The target is an HMA domain-containing protein from Sulfodiicoccus acidiphilus.

Target sequence: MSEFRAELTVTDVTCDRCARRVEEALKSLEGVREVKVELLPSGRALVSLSLTRELGEDLIREALRNASAGTRHNYTILHYTVVG

Starting antibody Fv, numbered sequentially along each chain: VH: QVQLTESGPGLVAPSQSLSITCTVSGFSLSKANVHWVRQPPGKGLEWLVVIKYNDSKLYNSALKSRLSISKDNSKSQVFLKMNSLQTDDTAMYYCARIGFETYWGQGTTLTVSS VL: DIELTQSPATLSVTPGDSVSLSCRASQSYDGVVHWYQQKSHESPRLLIKYTDVLESGIPSRFSGSGSGTDFTLSINSVETEDFGMYFCQQYYRNILTFGGGTKLEIK

In silico complex, binder last:
């Protein structure tokens, strides 16, 4: 049961492989119940999260940075919004 | 279906206070952030305040000494109060749910005139 | 505080023209902007969220782009129902800021 919803845009998510990498990284965070990733024409992704607790933007940013480490990509957050 | 409806006094004298109510339906105030935005006649949009899902509040810094906001989740109502009204507070006042899904009320006109 | 400057203030076009509306932020942020349309006597209508994400039900002739301080709303082949006011909006440190607007009018 999620108690929070979050939405963010992420840079440099250019293909299905990137989308899966982002999904897996965010799903591994404590409190994340569901992750949806929609690829956008601009090489960005719109990411929707179902959460059991509020997550700080910094935790998500670090998870994305780690997911892009060792790749030629750099996944960063442009905007992060959360509601209960 | 989601609706927001503003109701207010219409006409108020200078130096008095404004009280406007936003009544919402189709969603819970405990799951949404509700904003107040005003628009003077023929001019642009000015953000006033937000009351968030968790009851935290952020105010337009230029107006915060005159503004207060509260809500009653059980009545599905958000309340805006503005003190020390002047003629340049004349505007259309909107409440809006912004973020994820965005919905605006129809607005309520406030005229401040002697 | 951040200011959003929209230009031009008025844009006069003939239906079928393609146009671009500018929104510039006073400070450089790796943020996004949202775009609204407002017709006379109506509430604002969200067109584009997160700089380049088209809101559901909005025609594909609308698109958004930009980064840093410079953002653009583009309308490919303007239609008669597109005339009205356009506002950009940004979150900055959890507060909401609107641009001054661009009026799109028939030439």

All structures and binding effects here are computed predictions, and none has been tested in an experiment.

## Step 1: L:D52T

The edit L:D52T replaces a CDR-L2 aspartate that grazes the target's L40 and S42 (L: and H: mark the antibody's light and heavy chains, while target residues have no prefix). Compared with the starting design, the variant is predicted to bind far worse. It has no reliable pose to explain why, though the lost negative charge may matter. The starting sequence remains the working design.

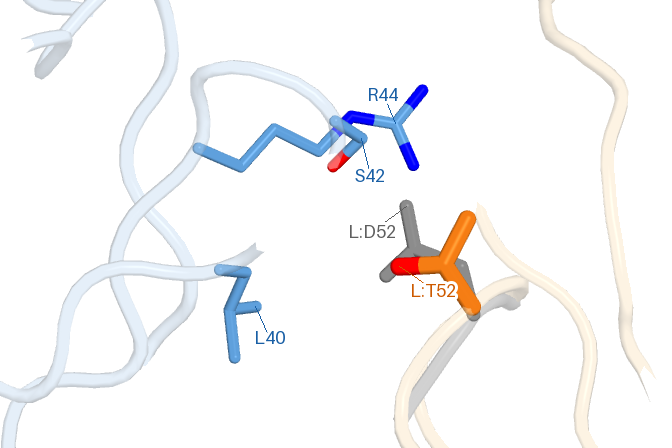
L:D52T laid onto the earlier pose, with the old side chain gray, the new one orange, and target residues L40, S42 and R44 blue. The close-ups each come from a single predicted structure, whose polar contacts are dashed; the description keeps to bonds found in a majority of the models.

## Step 2: H:F100H and L:V32I

H:F100H changes a CDR-H3 ring that lies against R5, A6, E7, T81 and V83, while L:V32I enlarges a CDR-L1 residue just reaching L78. With both edits, the modeled complex seems more loosely bound, so neither is kept. The new pose is uncertain. A smaller, more polar histidine may cover those target strands less well, but either edit could be responsible.

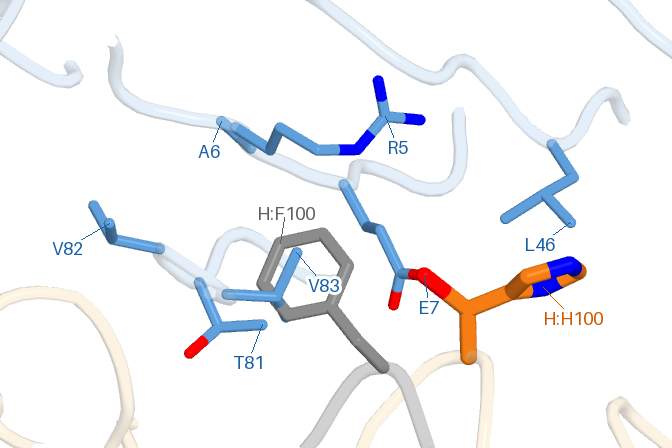
H:F100H beside target residues including R5, E7, T81 and V83.

## Step 3: H:N33H and L:Y91D

H:N33H replaces a CDR-H1 asparagine that brushes V82 and V83, and L:Y91D replaces a CDR-L3 tyrosine resting on H79. Together they make predicted binding stronger, and both enter the working design.

H:H33 now packs against V83, while L:D91 keeps the contact with H79. The histidine ring plausibly offers the valine a broader surface, although the two edits' contributions cannot be separated.

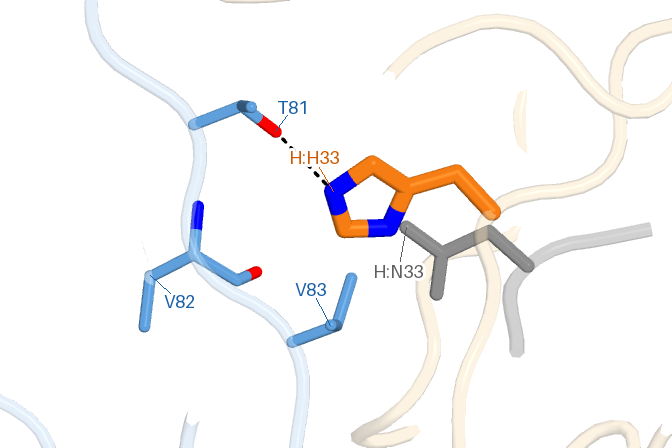
H:N33H with target residues T81, V82 and V83.

## Step 4: H:K31T and H:Y53R

H:K31T alters a CDR-H1 lysine that lies against G84 and hydrogen-bonds to its backbone. H:Y53R replaces a CDR-H2 tyrosine that covers F4, V83 and G84 and hydrogen-bonds to E54. Against the working design, predicted binding is worse, and the pair is dropped.

H:T31 still holds G84. H:R53 touches F4 and bonds to the E3 backbone, but gives up the tyrosine's other contacts, and H:H33 leaves V83. Reduced packing around that valine is a likely cost.

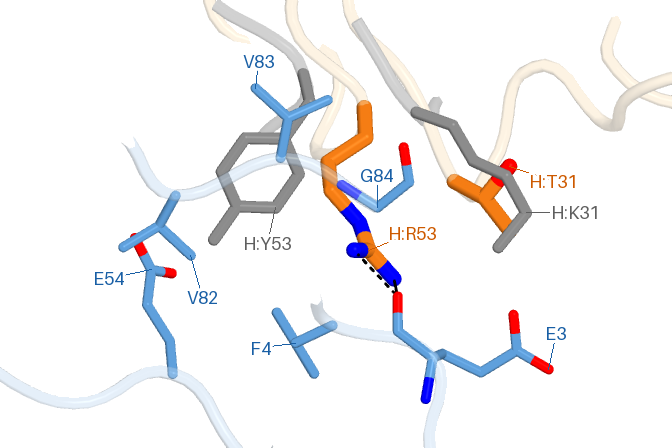
H:Y53R and H:K31T near target residues E3, F4, E54, V83 and G84.

## Step 5: H:S30R

H:S30R puts a long, positive side chain where a CDR-H1 serine skims G84. With this edit, the modeled complex seems much more loosely bound, so serine stays. The arginine finds no stable partner on the target, and H:K31 loses its hydrogen bond to the G84 backbone. The added bulk or charge may unsettle the loop.

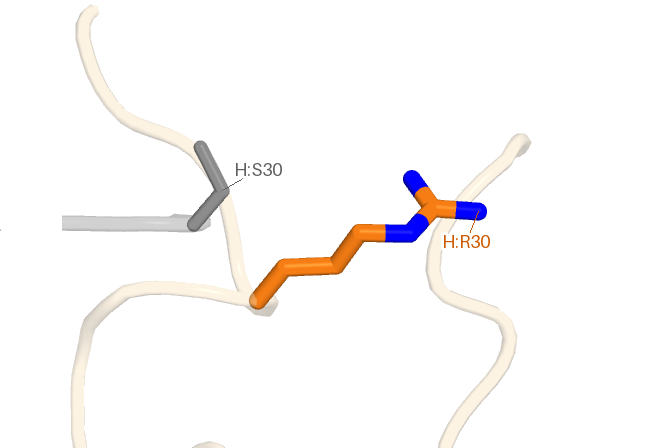
H:S30R, with no target residue close enough to draw.

## Step 6: H:G99S

H:G99S adds a small side chain to a CDR-H3 glycine that has no consistent target contact. The edit makes predicted binding stronger and is carried forward. H:S99 only grazes T81, which explains little. Serine is less flexible than glycine, so it may steady the loop that presents H:F100.

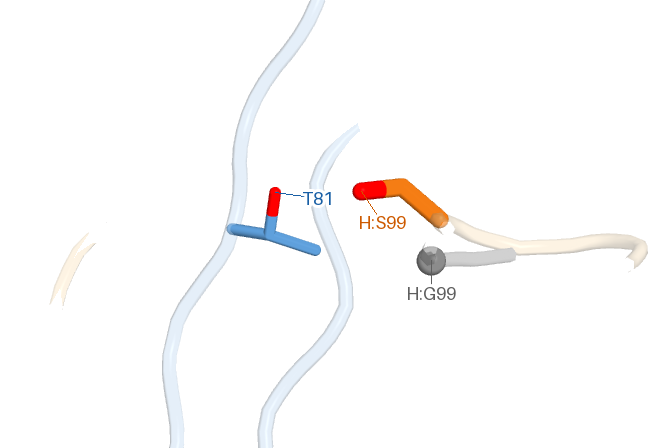
H:G99S beside target residue T81.

## Step 7: H:Y53H and H:R97N

H:Y53H shrinks the ring that contacts F4, E54, V83 and G84. H:R97N removes a positive CDR-H3 charge sitting close to the similarly charged R5. Set against the working design, this variant is predicted to bind worse and is discarded.

H:N97 makes no lasting target contact, and H:H53 merely brushes E54 and G84. Any relief from charge repulsion seems outweighed, perhaps by the lost aromatic packing.

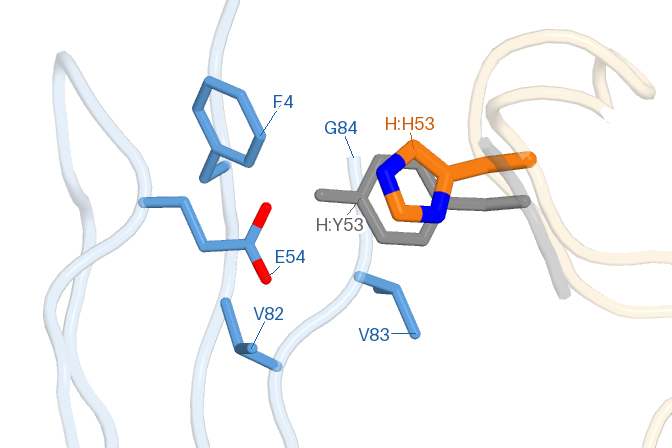
H:Y53H with target residues F4, E54, V83 and G84.

## Step 8: H:A32M and H:Y53F

H:A32M lengthens a CDR-H1 alanine that scarcely reaches V83. H:Y53F removes the hydroxyl that bonds to E54 from the ring covering F4, V83 and G84. With these edits, the modeled complex seems more tightly bound, and both join the working design.

H:M32 settles against V83, and H:F53 retains the ring's packing. H:K31 gains a backbone-to-backbone hydrogen bond with G84, while H:R97 no longer sits near R5. Fuller hydrophobic cover of V83 may more than repay the lost bond to E54.

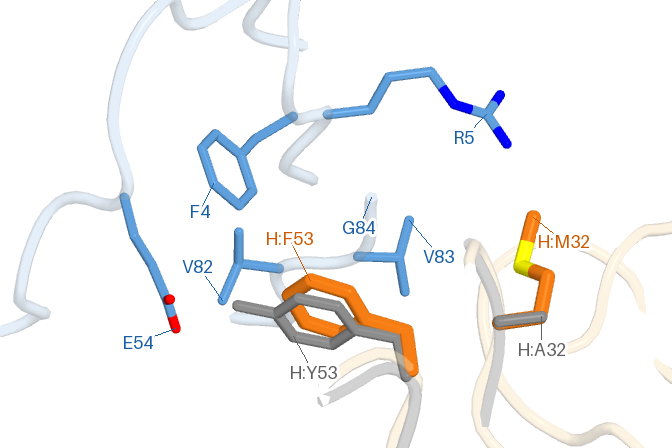
H:Y53F and H:A32M among target residues F4, R5, E54, V83 and G84.

## Step 9: H:K31L and H:F53Y

H:K31L replaces the lysine that packs and bonds with G84, and H:F53Y returns a hydroxyl to the ring on F4, V83 and G84. The pair makes predicted binding much weaker and is not kept.

H:Y53 regains the E54 bond, but H:L31 only skims V83 and G84. Also gone are the H:H33 bond to the V82 backbone, L:D30 packing against L78, and the L:R93 salt bridge with E57. Losses on both chains suggest a disturbance that spreads beyond the edited sites.

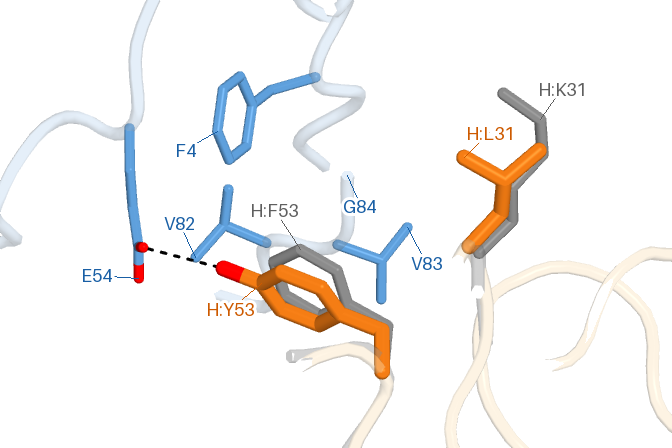
H:F53Y and H:K31L near target residues F4, E54, V83 and G84.

## Step 10: H:M32A

H:M32A trims the methionine lying on V83 back to alanine. Compared with the working design, predicted binding is worse, so methionine stays.

H:A32 has no steady hold on the target, H:K31 loses its backbone bond with G84, and H:R97 is again close to R5. This reversal isolates a contribution from methionine, which probably helps position its neighbors as well as covering V83.

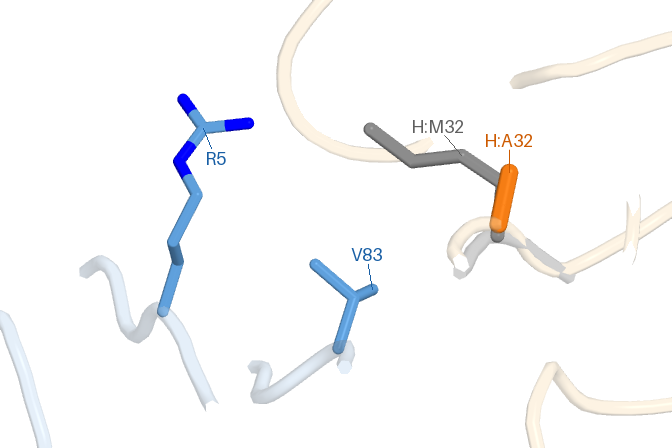
H:M32A with target residues R5 and V83.

## Step 11: H:F53Y and L:D30L

H:F53Y adds a hydroxyl to the ring over F4, V83 and G84, and L:D30L replaces a CDR-L1 aspartate resting against L78. With this pair, the modeled complex seems more loosely bound, and the working design stands.

H:Y53 bonds to E54 and H:E101 gains a salt bridge with R5. However, L:L30 hardly reaches L78 despite being hydrophobic, the bridge from L:R93 to E57 breaks, and H:R97 approaches R5. These costs may exceed the gains.

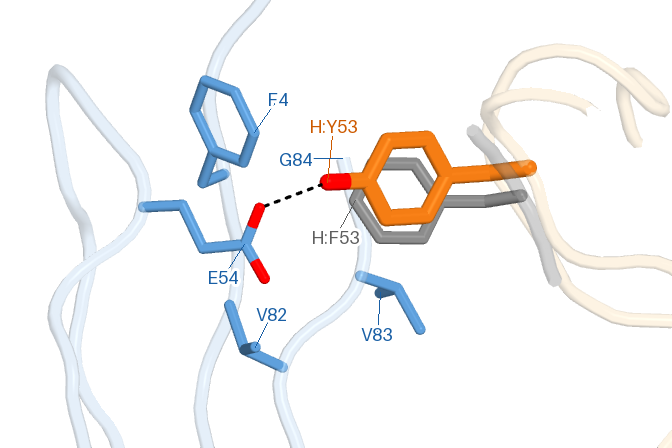
H:F53Y beside target residues F4, E54, V83 and G84.

## Step 12: H:F53I and L:D52Q

H:F53I swaps the ring on F4, V83 and G84 for a branched side chain. L:D52Q neutralizes an aspartate that by now hydrogen-bonds to S42 and forms a salt bridge with R44. The edits make predicted binding much weaker and are dropped.

L:Q52 keeps the S42 bond and meets L40, but loses the bridge. H:I53 contacts F4 and V82, while H:M32 and H:H33 lose their grip. New contacts, H:F27 with G84 and L:K49 with E7, apparently cannot compensate.

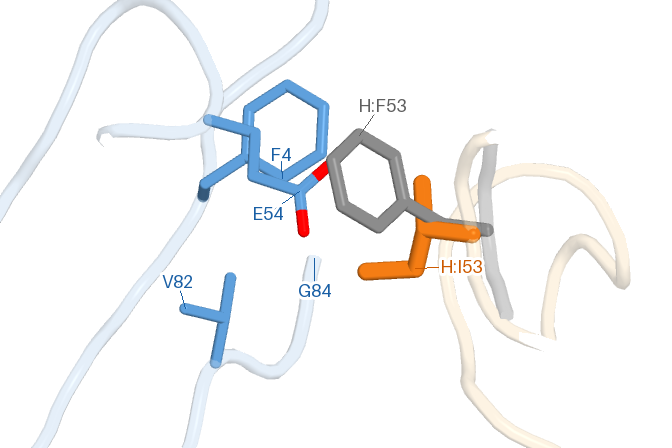
H:F53I near target residues F4, E54, V82 and G84, with the old binder laid onto the new pose.

## Step 13: H:H33G and L:D91I

H:H33G removes the histidine that bonds to the V82 backbone and leans on V83. L:D91I replaces an aspartate now only brushing H79. Against the working design, the variant is predicted to bind far worse and is set aside.

The pose shifts. H:G33 bonds to V83 through its backbone, L:I91 grazes T81, and H:F53 and H:F100 gain backbone hydrogen bonds. Yet H:K31 leaves G84 and H:F53 leaves V83, suggesting that the new bonds are a poor substitute for the earlier fit.

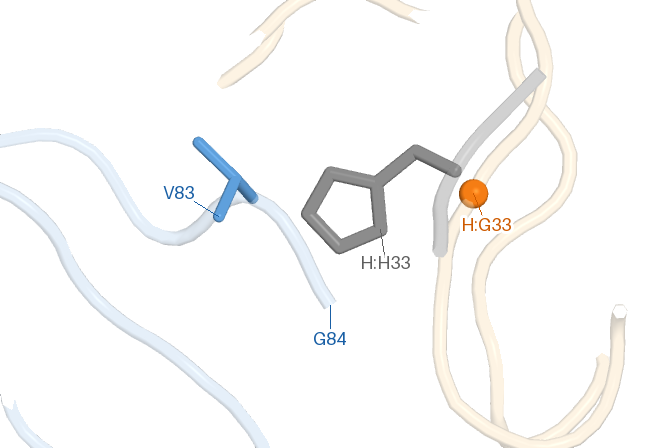
H:H33G beside target residues V83 and G84, with the old binder laid onto the new pose.

## Step 14: H:S30G and H:F53L

H:S30G removes the serine side chain skimming G84, and H:F53L replaces the ring spanning F4, V83 and G84. With both, the modeled complex seems far more loosely bound, so neither is kept.

H:G30 has no stable target contact and H:L53 retains only V83, which H:M32 and H:H33 no longer pack against. Leucine may lack the ring's reach, and glycine may loosen CDR-H1.

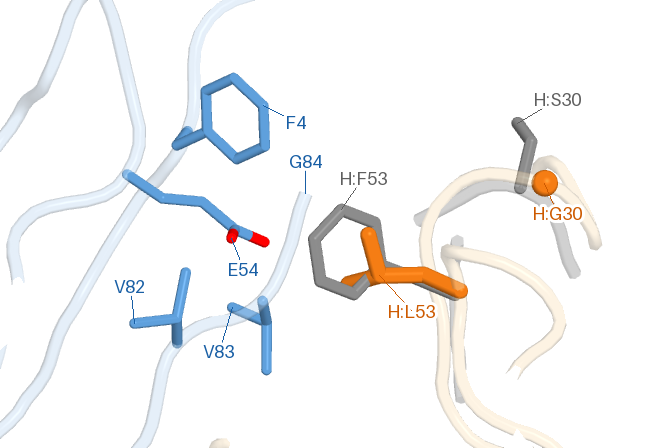
H:F53L and H:S30G with target residues F4, V83 and G84.

## Step 15: H:F100Y and L:D52S

H:F100Y adds a hydroxyl to the ring lying across R5, A6, E7, T81 and V83. L:D52S shortens the aspartate paired with S42 and R44. Together they make predicted binding much weaker, leaving the working design unchanged.

No dependable pose emerges to explain the result. Serine cannot form the R44 salt bridge, and the tyrosine hydroxyl may fit poorly, but their effects are not separated.

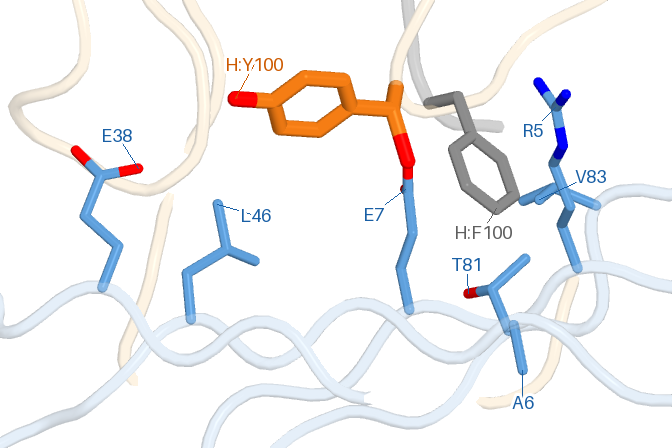
H:F100Y among target residues including R5, E7, E38, L46 and V83.

## What this target wants from a binder

The best design comes from step 8 and carries H:A32M, H:N33H, H:Y53F, H:G99S and L:Y91D. It is predicted to bind far better than the start, with moderate confidence in the modeled interface.

Final design: VH: QVQLTESGPGLVAPSQSLSITCTVSGFSLSKMHVHWVRQPPGKGLEWLVVIKFNDSKLYNSALKSRLSISKDNSKSQVFLKMNSLQTDDTAMYYCARISFETYWGQGTTLTVSS VL: DIELTQSPATLSVTPGDSVSLSCRASQSYDGVVHWYQQKSHESPRLLIKYTDVLESGIPSRFSGSGSGTDFTLSINSVETEDFGMYFCQQDYRNILTFGGGTKLEIK

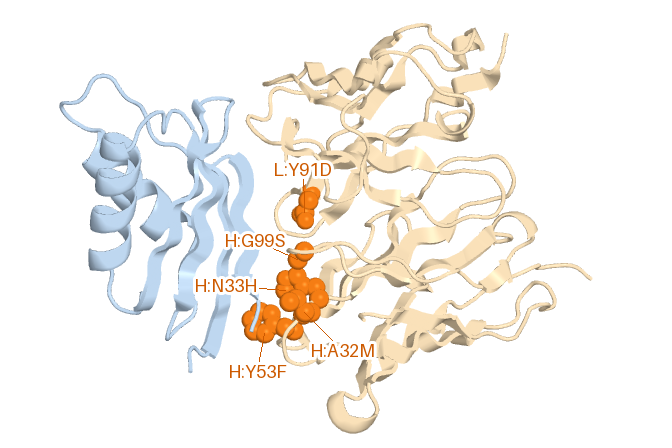
The final complex, with the target pale blue, the binder pale orange, and side chains that differ from the start as orange spheres.

The predictions favor close packing around the target's V82, V83 and G84. That means a long hydrophobic side chain at H:M32, a ring that can also hydrogen-bond at H:H33, and an aromatic ring at H:F53, with H:K31 holding G84. Phenylalanine at H:F100 spans the strands, and serine beats glycine beside it at H:S99.

On the light chain, the favored design matches charges, pairing L:D52 with R44 and L:R93 with E57. L:Y50 hydrogen-bonds to E7, L:V53 covers L40, and L:D30 and L:V32 meet L78.

The predictions argue against arginine at H:S30 and alanine at H:M32. Every variant that removes the L:D52 charge fares far worse. Replacing H:K31, H:H33, H:F53 or H:F100 also looks unfavorable, though that evidence comes only from paired edits. Extra hydrogen bonds do not appear worth giving up the packing around V83.